Q: How can a small helical protein cover a patch of greasy side chains, many on loops, while also suiting the arginines and glutamates around it? That is the problem this Uma2 family endonuclease poses for a 63-residue minibinder.

Target: MSTLTQPPPVHFNAVRRFTIEEYYRLVEAGILEEDARVELLDGQIIPMSPIGPRHEWLVRQLRRALEPQQHGRFETDKGRPLPVPDHDEPEPDLLLYRPGAADPQHHVRPADVFLVVEVSQTSLDHDLGFKANLYQRAKIPEYWVVALEHNHLHVFTLAGDRYKTRIVREGKVSPQTFPDVEIDVAALFAGA

Starting binder: MTKEEIDAMIIADDRKAFTRLLVLAEKGELSNVTLNQLFAELLKVSKGGDLQAFKEKLESYLQ

A: It has to match both shape and charge. Every structure and every effect on binding here is a computed prediction, not a measurement.

Q: Each step mutates the running best, initially the starting binder. Assume Leu22→Lys/Phe39→Asp is introduced. Is binding predicted to drop?

A: Yes, it is predicted to drop. Binder Leu22 originally rests on target Val38, and binder Phe39 sits among target Phe18, Leu26, Ile31, Leu32 and Ile45. The variant has no reliable pose. Burying charges on these nonpolar surfaces is probably costly, though either mutation could be responsible.

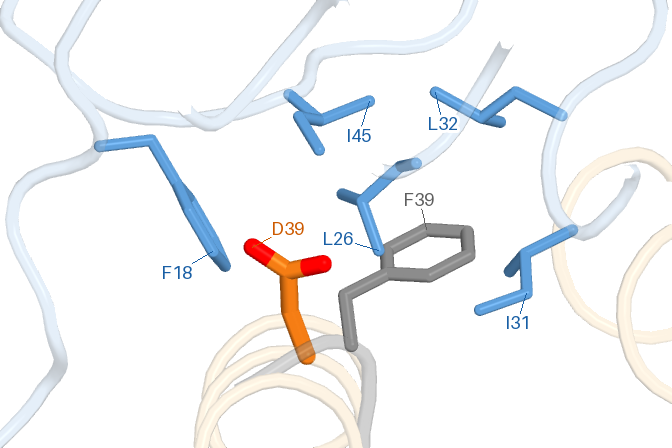
Phe39→Asp laid onto the earlier pose, with the old side chain gray, the new one orange, and target Phe18, Leu26, Ile31, Leu32 and Ile45 blue. Only one of the repeated predictions is pictured each time, with dashes for its possible hydrogen bonds; the text follows the consensus of the predictions, so the two can differ.

Q: Does Leu22→Ile/Leu43→Arg favour or disfavour binding?

A: It disfavours predicted binding. Leu43, on the binder's second helix, lies against target Glu22, Arg25 and Leu26. Arginine might be repelled by target Arg25, but the variant's placement is too uncertain to tell.

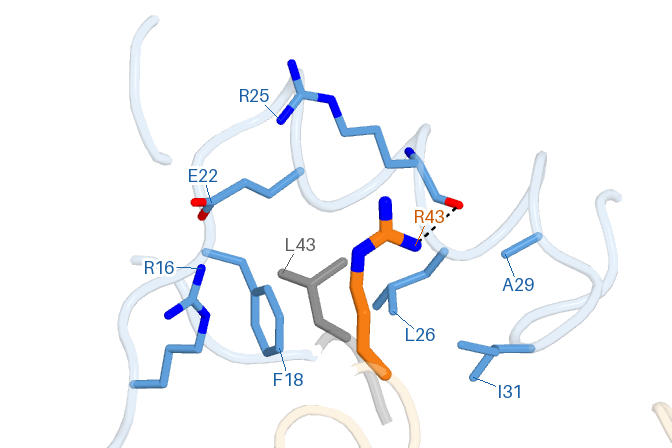
Leu43→Arg with target Arg16, Phe18, Glu22, Arg25 and Leu26.

Q: Gain, loss or no change from Leu35→Trp?

A: A predicted loss. Binder Leu35 meets target Pro47, and with tryptophan no dependable pose emerges. The double ring may be too bulky for that space.

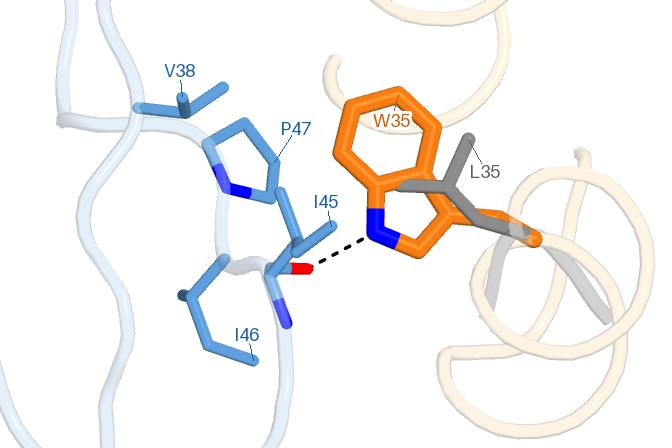
Leu35→Trp with target Val38, Ile45, Ile46 and Pro47.

Q: Does the Asn36→Tyr/Ala40→Arg variant outperform the running best?

A: No, it is predicted to underperform. Binder Asn36 touches target Phe18, Gln44 and Ile45 and hydrogen-bonds to the Ile45 backbone, while binder Ala40 lies against target Arg16. The new contacts are uncertain, but tyrosine could forfeit that bond, and arginine could bring like charges together.

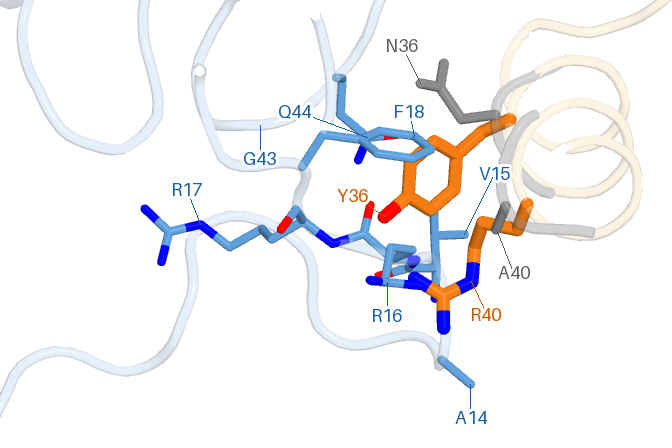
Asn36→Tyr/Ala40→Arg laid onto the earlier pose, near target Val15, Arg16, Phe18 and Gln44.

Q: Suppose Leu22→Ile/Asn32→Val is present. Does the binder become poorer?

A: No, it is predicted to be far better, and becomes the running best. Binder Ile22 keeps target Val38 and also reaches Pro47. Binder Asn32 leans on target Ile46, whereas valine only grazes Ile45, Ile46 and Pro47. A better nonpolar fit around this strand may explain the gain, though neither mutation is isolated. Since Ile22 is acceptable here, Arg43 looks the likelier cause of the earlier loss.

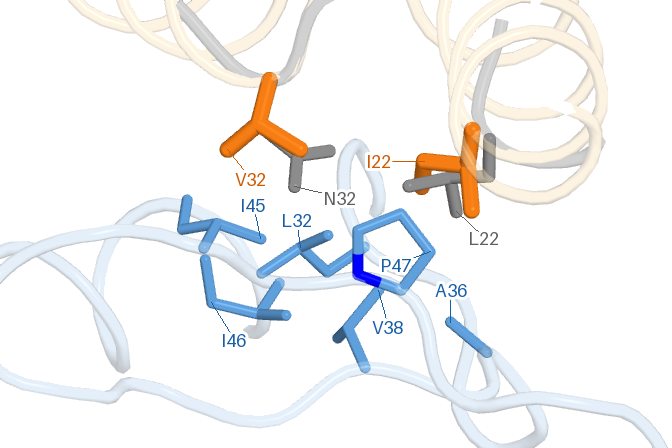
Leu22→Ile/Asn32→Val with target Val38, Ile45, Ile46 and Pro47.

Q: With that pair carried forward, assume Asp14→Tyr/Arg15→Glu is added. Is binding predicted to drop?

A: Yes, sharply. On the binder's first helix, Asp14 skims target Ile31, and Arg15 covers target Gly30 and Ile31. The variant cannot be placed reliably. Reversing the charge near target Glu33 is a plausible cause, but the tyrosine may contribute.

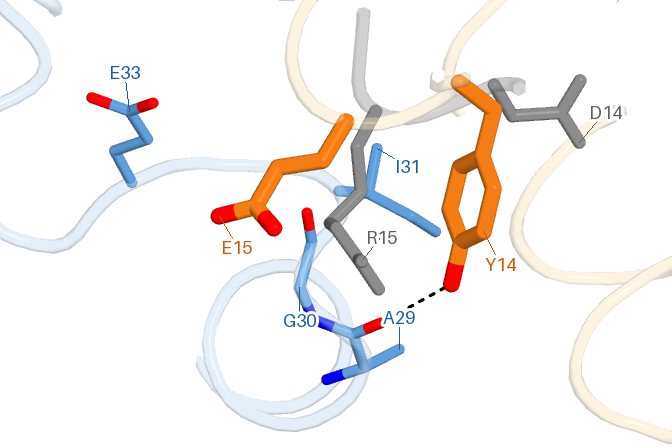
Asp14→Tyr/Arg15→Glu with target Ala29, Gly30, Ile31 and Glu33.

Q: Comment on whether Arg15→Asn/Glu26→Arg favours or disfavours binding.

A: It strongly disfavours binding in the prediction. Binder Asn15 gives up target Gly30 and Ile31 and hardly reaches Glu33. Binder Glu26 lies along target Pro47, Ser49 and Pro50; arginine keeps the prolines and hydrogen-bonds to the backbone of target Ala36, Arg37 and Met48, but approaches Arg37's positive charge. The pose shifts, and lost packing and repulsion may outweigh the new bonds.

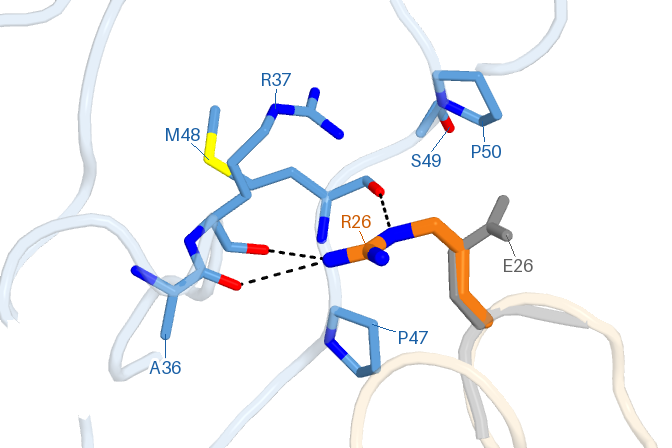
Glu26→Arg with target Ala36, Arg37, Pro47, Met48 and Pro50.

Q: Gain, loss or no change from Ala25→Phe?

A: A large predicted loss. Binder Ala25 only brushes target Pro47. Phenylalanine presses against it, but the binder shifts, its Ile22 leaving target Val38 and its Glu26 leaving target Pro47 and Ser49. The ring seems to act as a wedge.

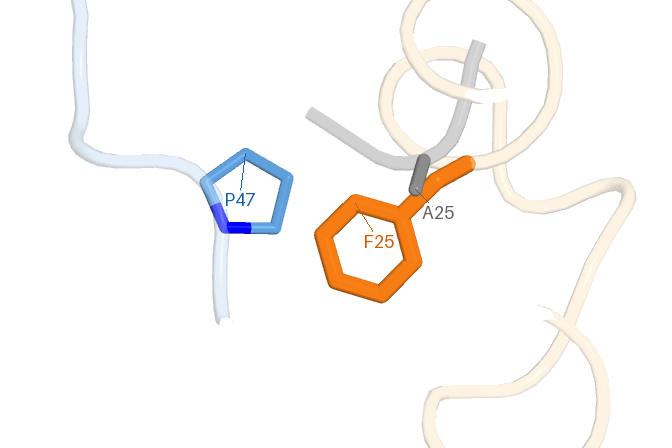
Ala25→Phe beside target Pro47.

Q: Does Asp14→Ile/Lys44→Glu outperform the running best?

A: Yes, it is predicted to, and both mutations are kept. Binder Ile14 settles onto target Ile31, which aspartate scarcely meets. Binder Lys44 has no steady partner, whereas glutamate forms a salt bridge with target Arg16. Binder Arg15 also gains a salt bridge to target Glu33, although binder Phe39 loses target Ile31. Better packing, better charge pairing or both could account for the gain.

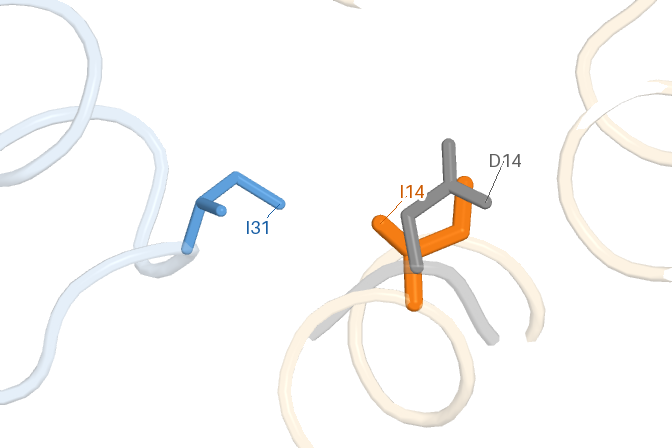
Asp14→Ile beside target Ile31.

Q: Suppose Asn36→His is present. Is this a poorer binder?

A: Yes, a far poorer one by prediction. Histidine retains asparagine's hydrogen bond to the target Ile45 backbone, adds one to the Arg16 backbone, and trades packing against target Ile45 for Val15. These contacts do not explain so large a drop.

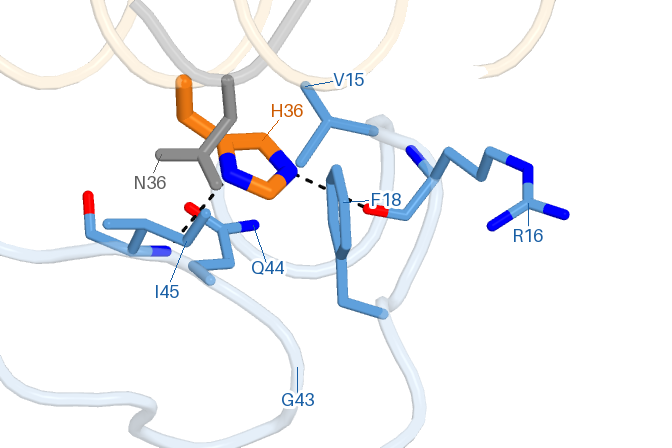
Asn36→His with target Val15, Arg16, Phe18, Gln44 and Ile45.

Q: Assume Leu42→Gly is introduced. Is binding predicted to drop?

A: No, it is predicted to rise, making this the running best. Glycine surrenders most of leucine's contact with target Ile31, and binder Asn36 loses target Phe18. However, binder Phe39 regains target Ile31, binder Ile11 reaches target Gly30, and binder Arg15 hydrogen-bonds to that glycine's backbone. Glycine usually destabilises a helix, but removing bulk here may let the target loop nestle closer.

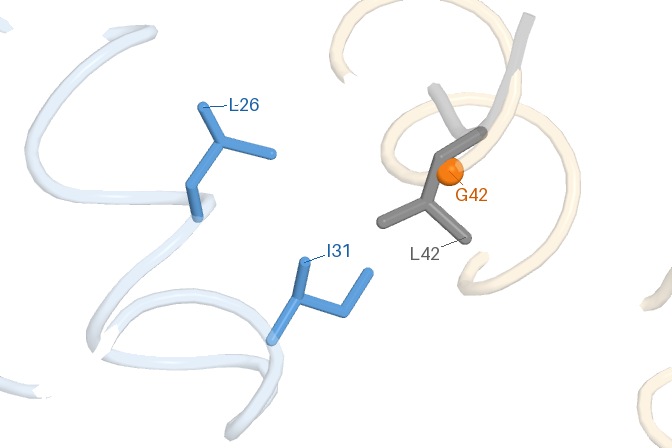
Leu42→Gly with target Leu26 and Ile31.

Q: Does Ile14→Trp favour or disfavour binding?

A: It is predicted to do neither, so binder Ile14 stays. Both side chains rest on target Ile31, and the larger one finds no further partner.

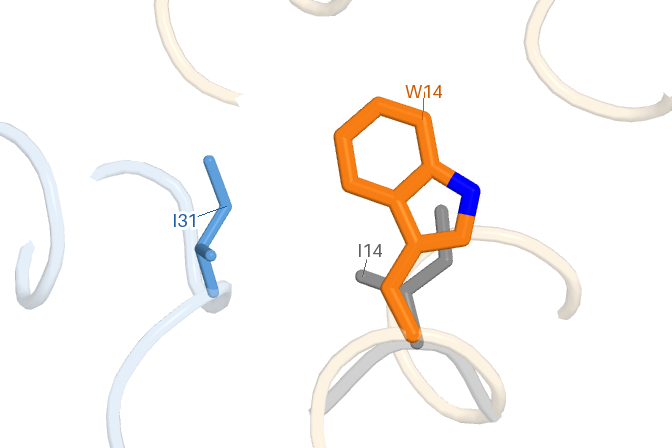
Ile14→Trp beside target Ile31.

Q: Gain, loss or no change from Glu26→Gln/Phe39→Leu?

A: Essentially no predicted change, and neither is kept. Binder Gln26 holds target Pro47 and Pro50 but loses Ser49. Binder Leu39 holds target Phe18, Leu26, Leu32 and Ile45 but loses Ile31. Both apparently preserve enough packing.

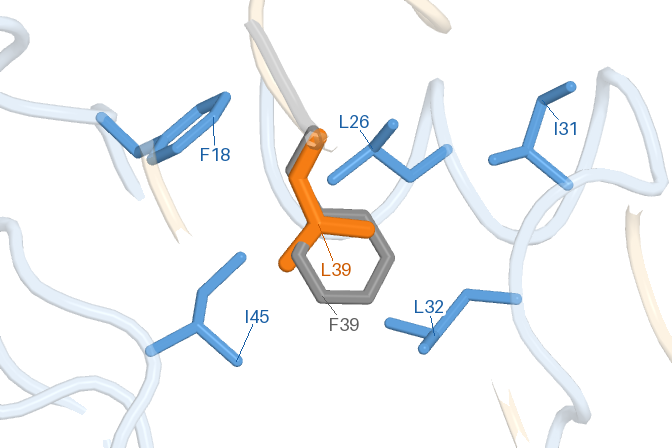
Phe39→Leu among target Phe18, Leu26, Ile31, Leu32 and Ile45.

Q: Does the Arg15→Lys/Phe39→Leu variant outperform the running best?

A: No, they are predicted to perform alike, so the running best stands. Binder Lys15 lies along target Gly30 through Glu33 without arginine's salt bridge or backbone hydrogen bond. Binder Leu39 retains only target Phe18, Leu26 and Ile45, which may be the part of that pocket that matters most.

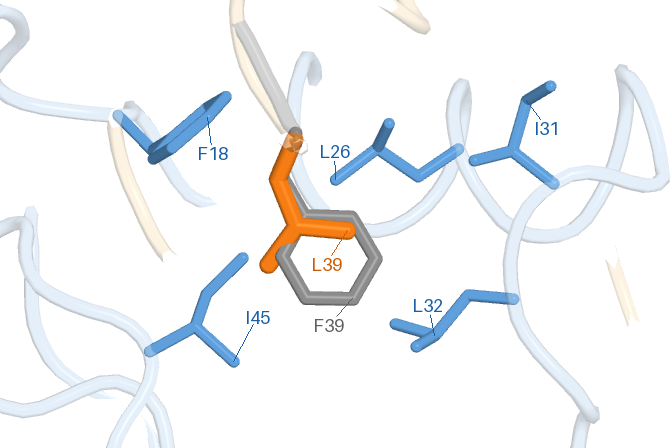
Phe39→Leu with target Phe18, Leu26, Ile31, Leu32 and Ile45.

Q: Suppose Arg15→Lys/Ala40→Ser is present. Does the binder become poorer?

A: No, it is expected to be about as good as before, and is not carried forward. Binder Lys15 again lacks the backbone bond but this time keeps the salt bridge to target Glu33. Binder Ser40 touches target Arg16 as alanine does and adds a hydrogen bond, with no evident net benefit.

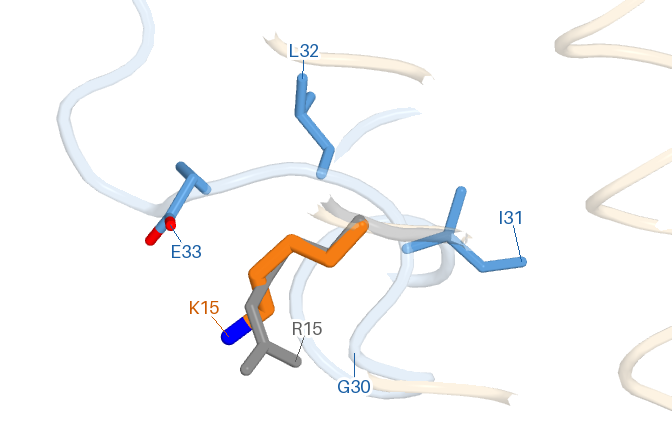
Arg15→Lys with target Gly30, Ile31, Leu32 and Glu33.

Q: Assume Glu26→Ser is introduced. Is binding predicted to drop?

A: No, it is predicted to stay level, and glutamate remains. Serine only skims target Pro47 and Met48, so glutamate's packing along target Pro47, Ser49 and Pro50 seems to contribute little.

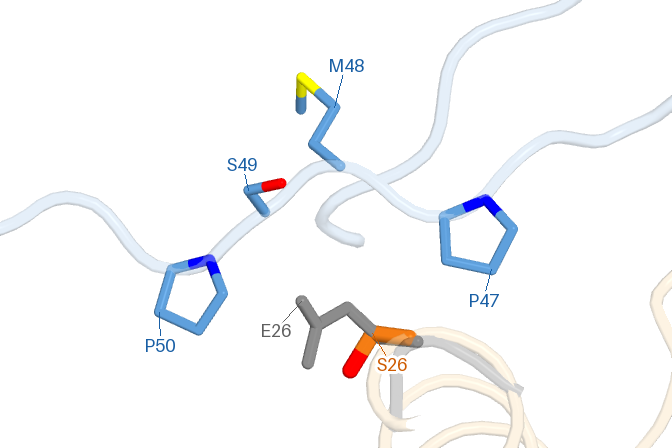
Glu26→Ser with target Pro47, Met48, Ser49 and Pro50.

Q: Which design is best overall?

A: The one carrying Asp14→Ile/Leu22→Ile/Asn32→Val/Leu42→Gly/Lys44→Glu. It is predicted to bind far better than the start, with a confidently modelled interface.

Final binder: MTKEEIDAMIIADIRKAFTRLIVLAEKGELSVVTLNQLFAEGLEVSKGGDLQAFKEKLESYLQ

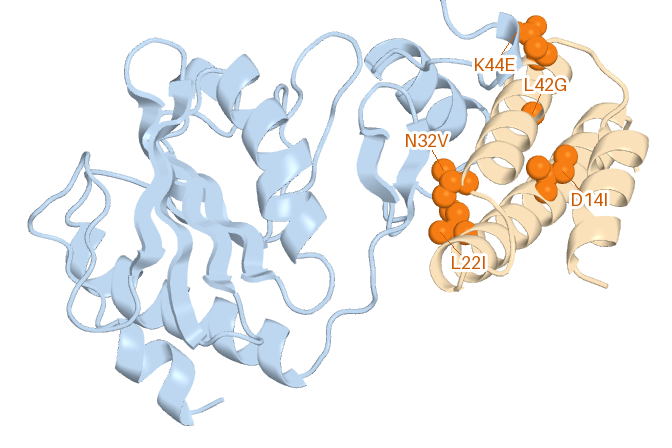
The whole final complex, with the target pale blue, the binder pale orange and the side chains that differ from the start as orange spheres.

Q: What does this target want from a binder?

A: The predictions favour a nonpolar centre of well-chosen size. Binder position 39 takes phenylalanine or leucine against target Phe18, Leu26 and Ile45, with binder Leu43 alongside. Binder Ile22 and Leu35 cover target Pro47, with binder Val32 nearby, while binder Ile14 and Phe18 cover target Ile31. Glycine is preferred to leucine at binder position 42, and asparagine to histidine at 36, where it bonds to the target's strand.

Around the rim, they favour arginine or lysine at binder position 15 near target Glu33, and a small residue at 40 and glutamate at 44 facing target Arg16. Binder position 26 accepts glutamate, glutamine or serine.

They argue against large rings at binder positions 25 and 35. Less certainly, because those mutations come in pairs, they also argue against charges at 22 and 39, tyrosine at 36, arginine at 26, 40 or 43, and losing the positive charge at 15.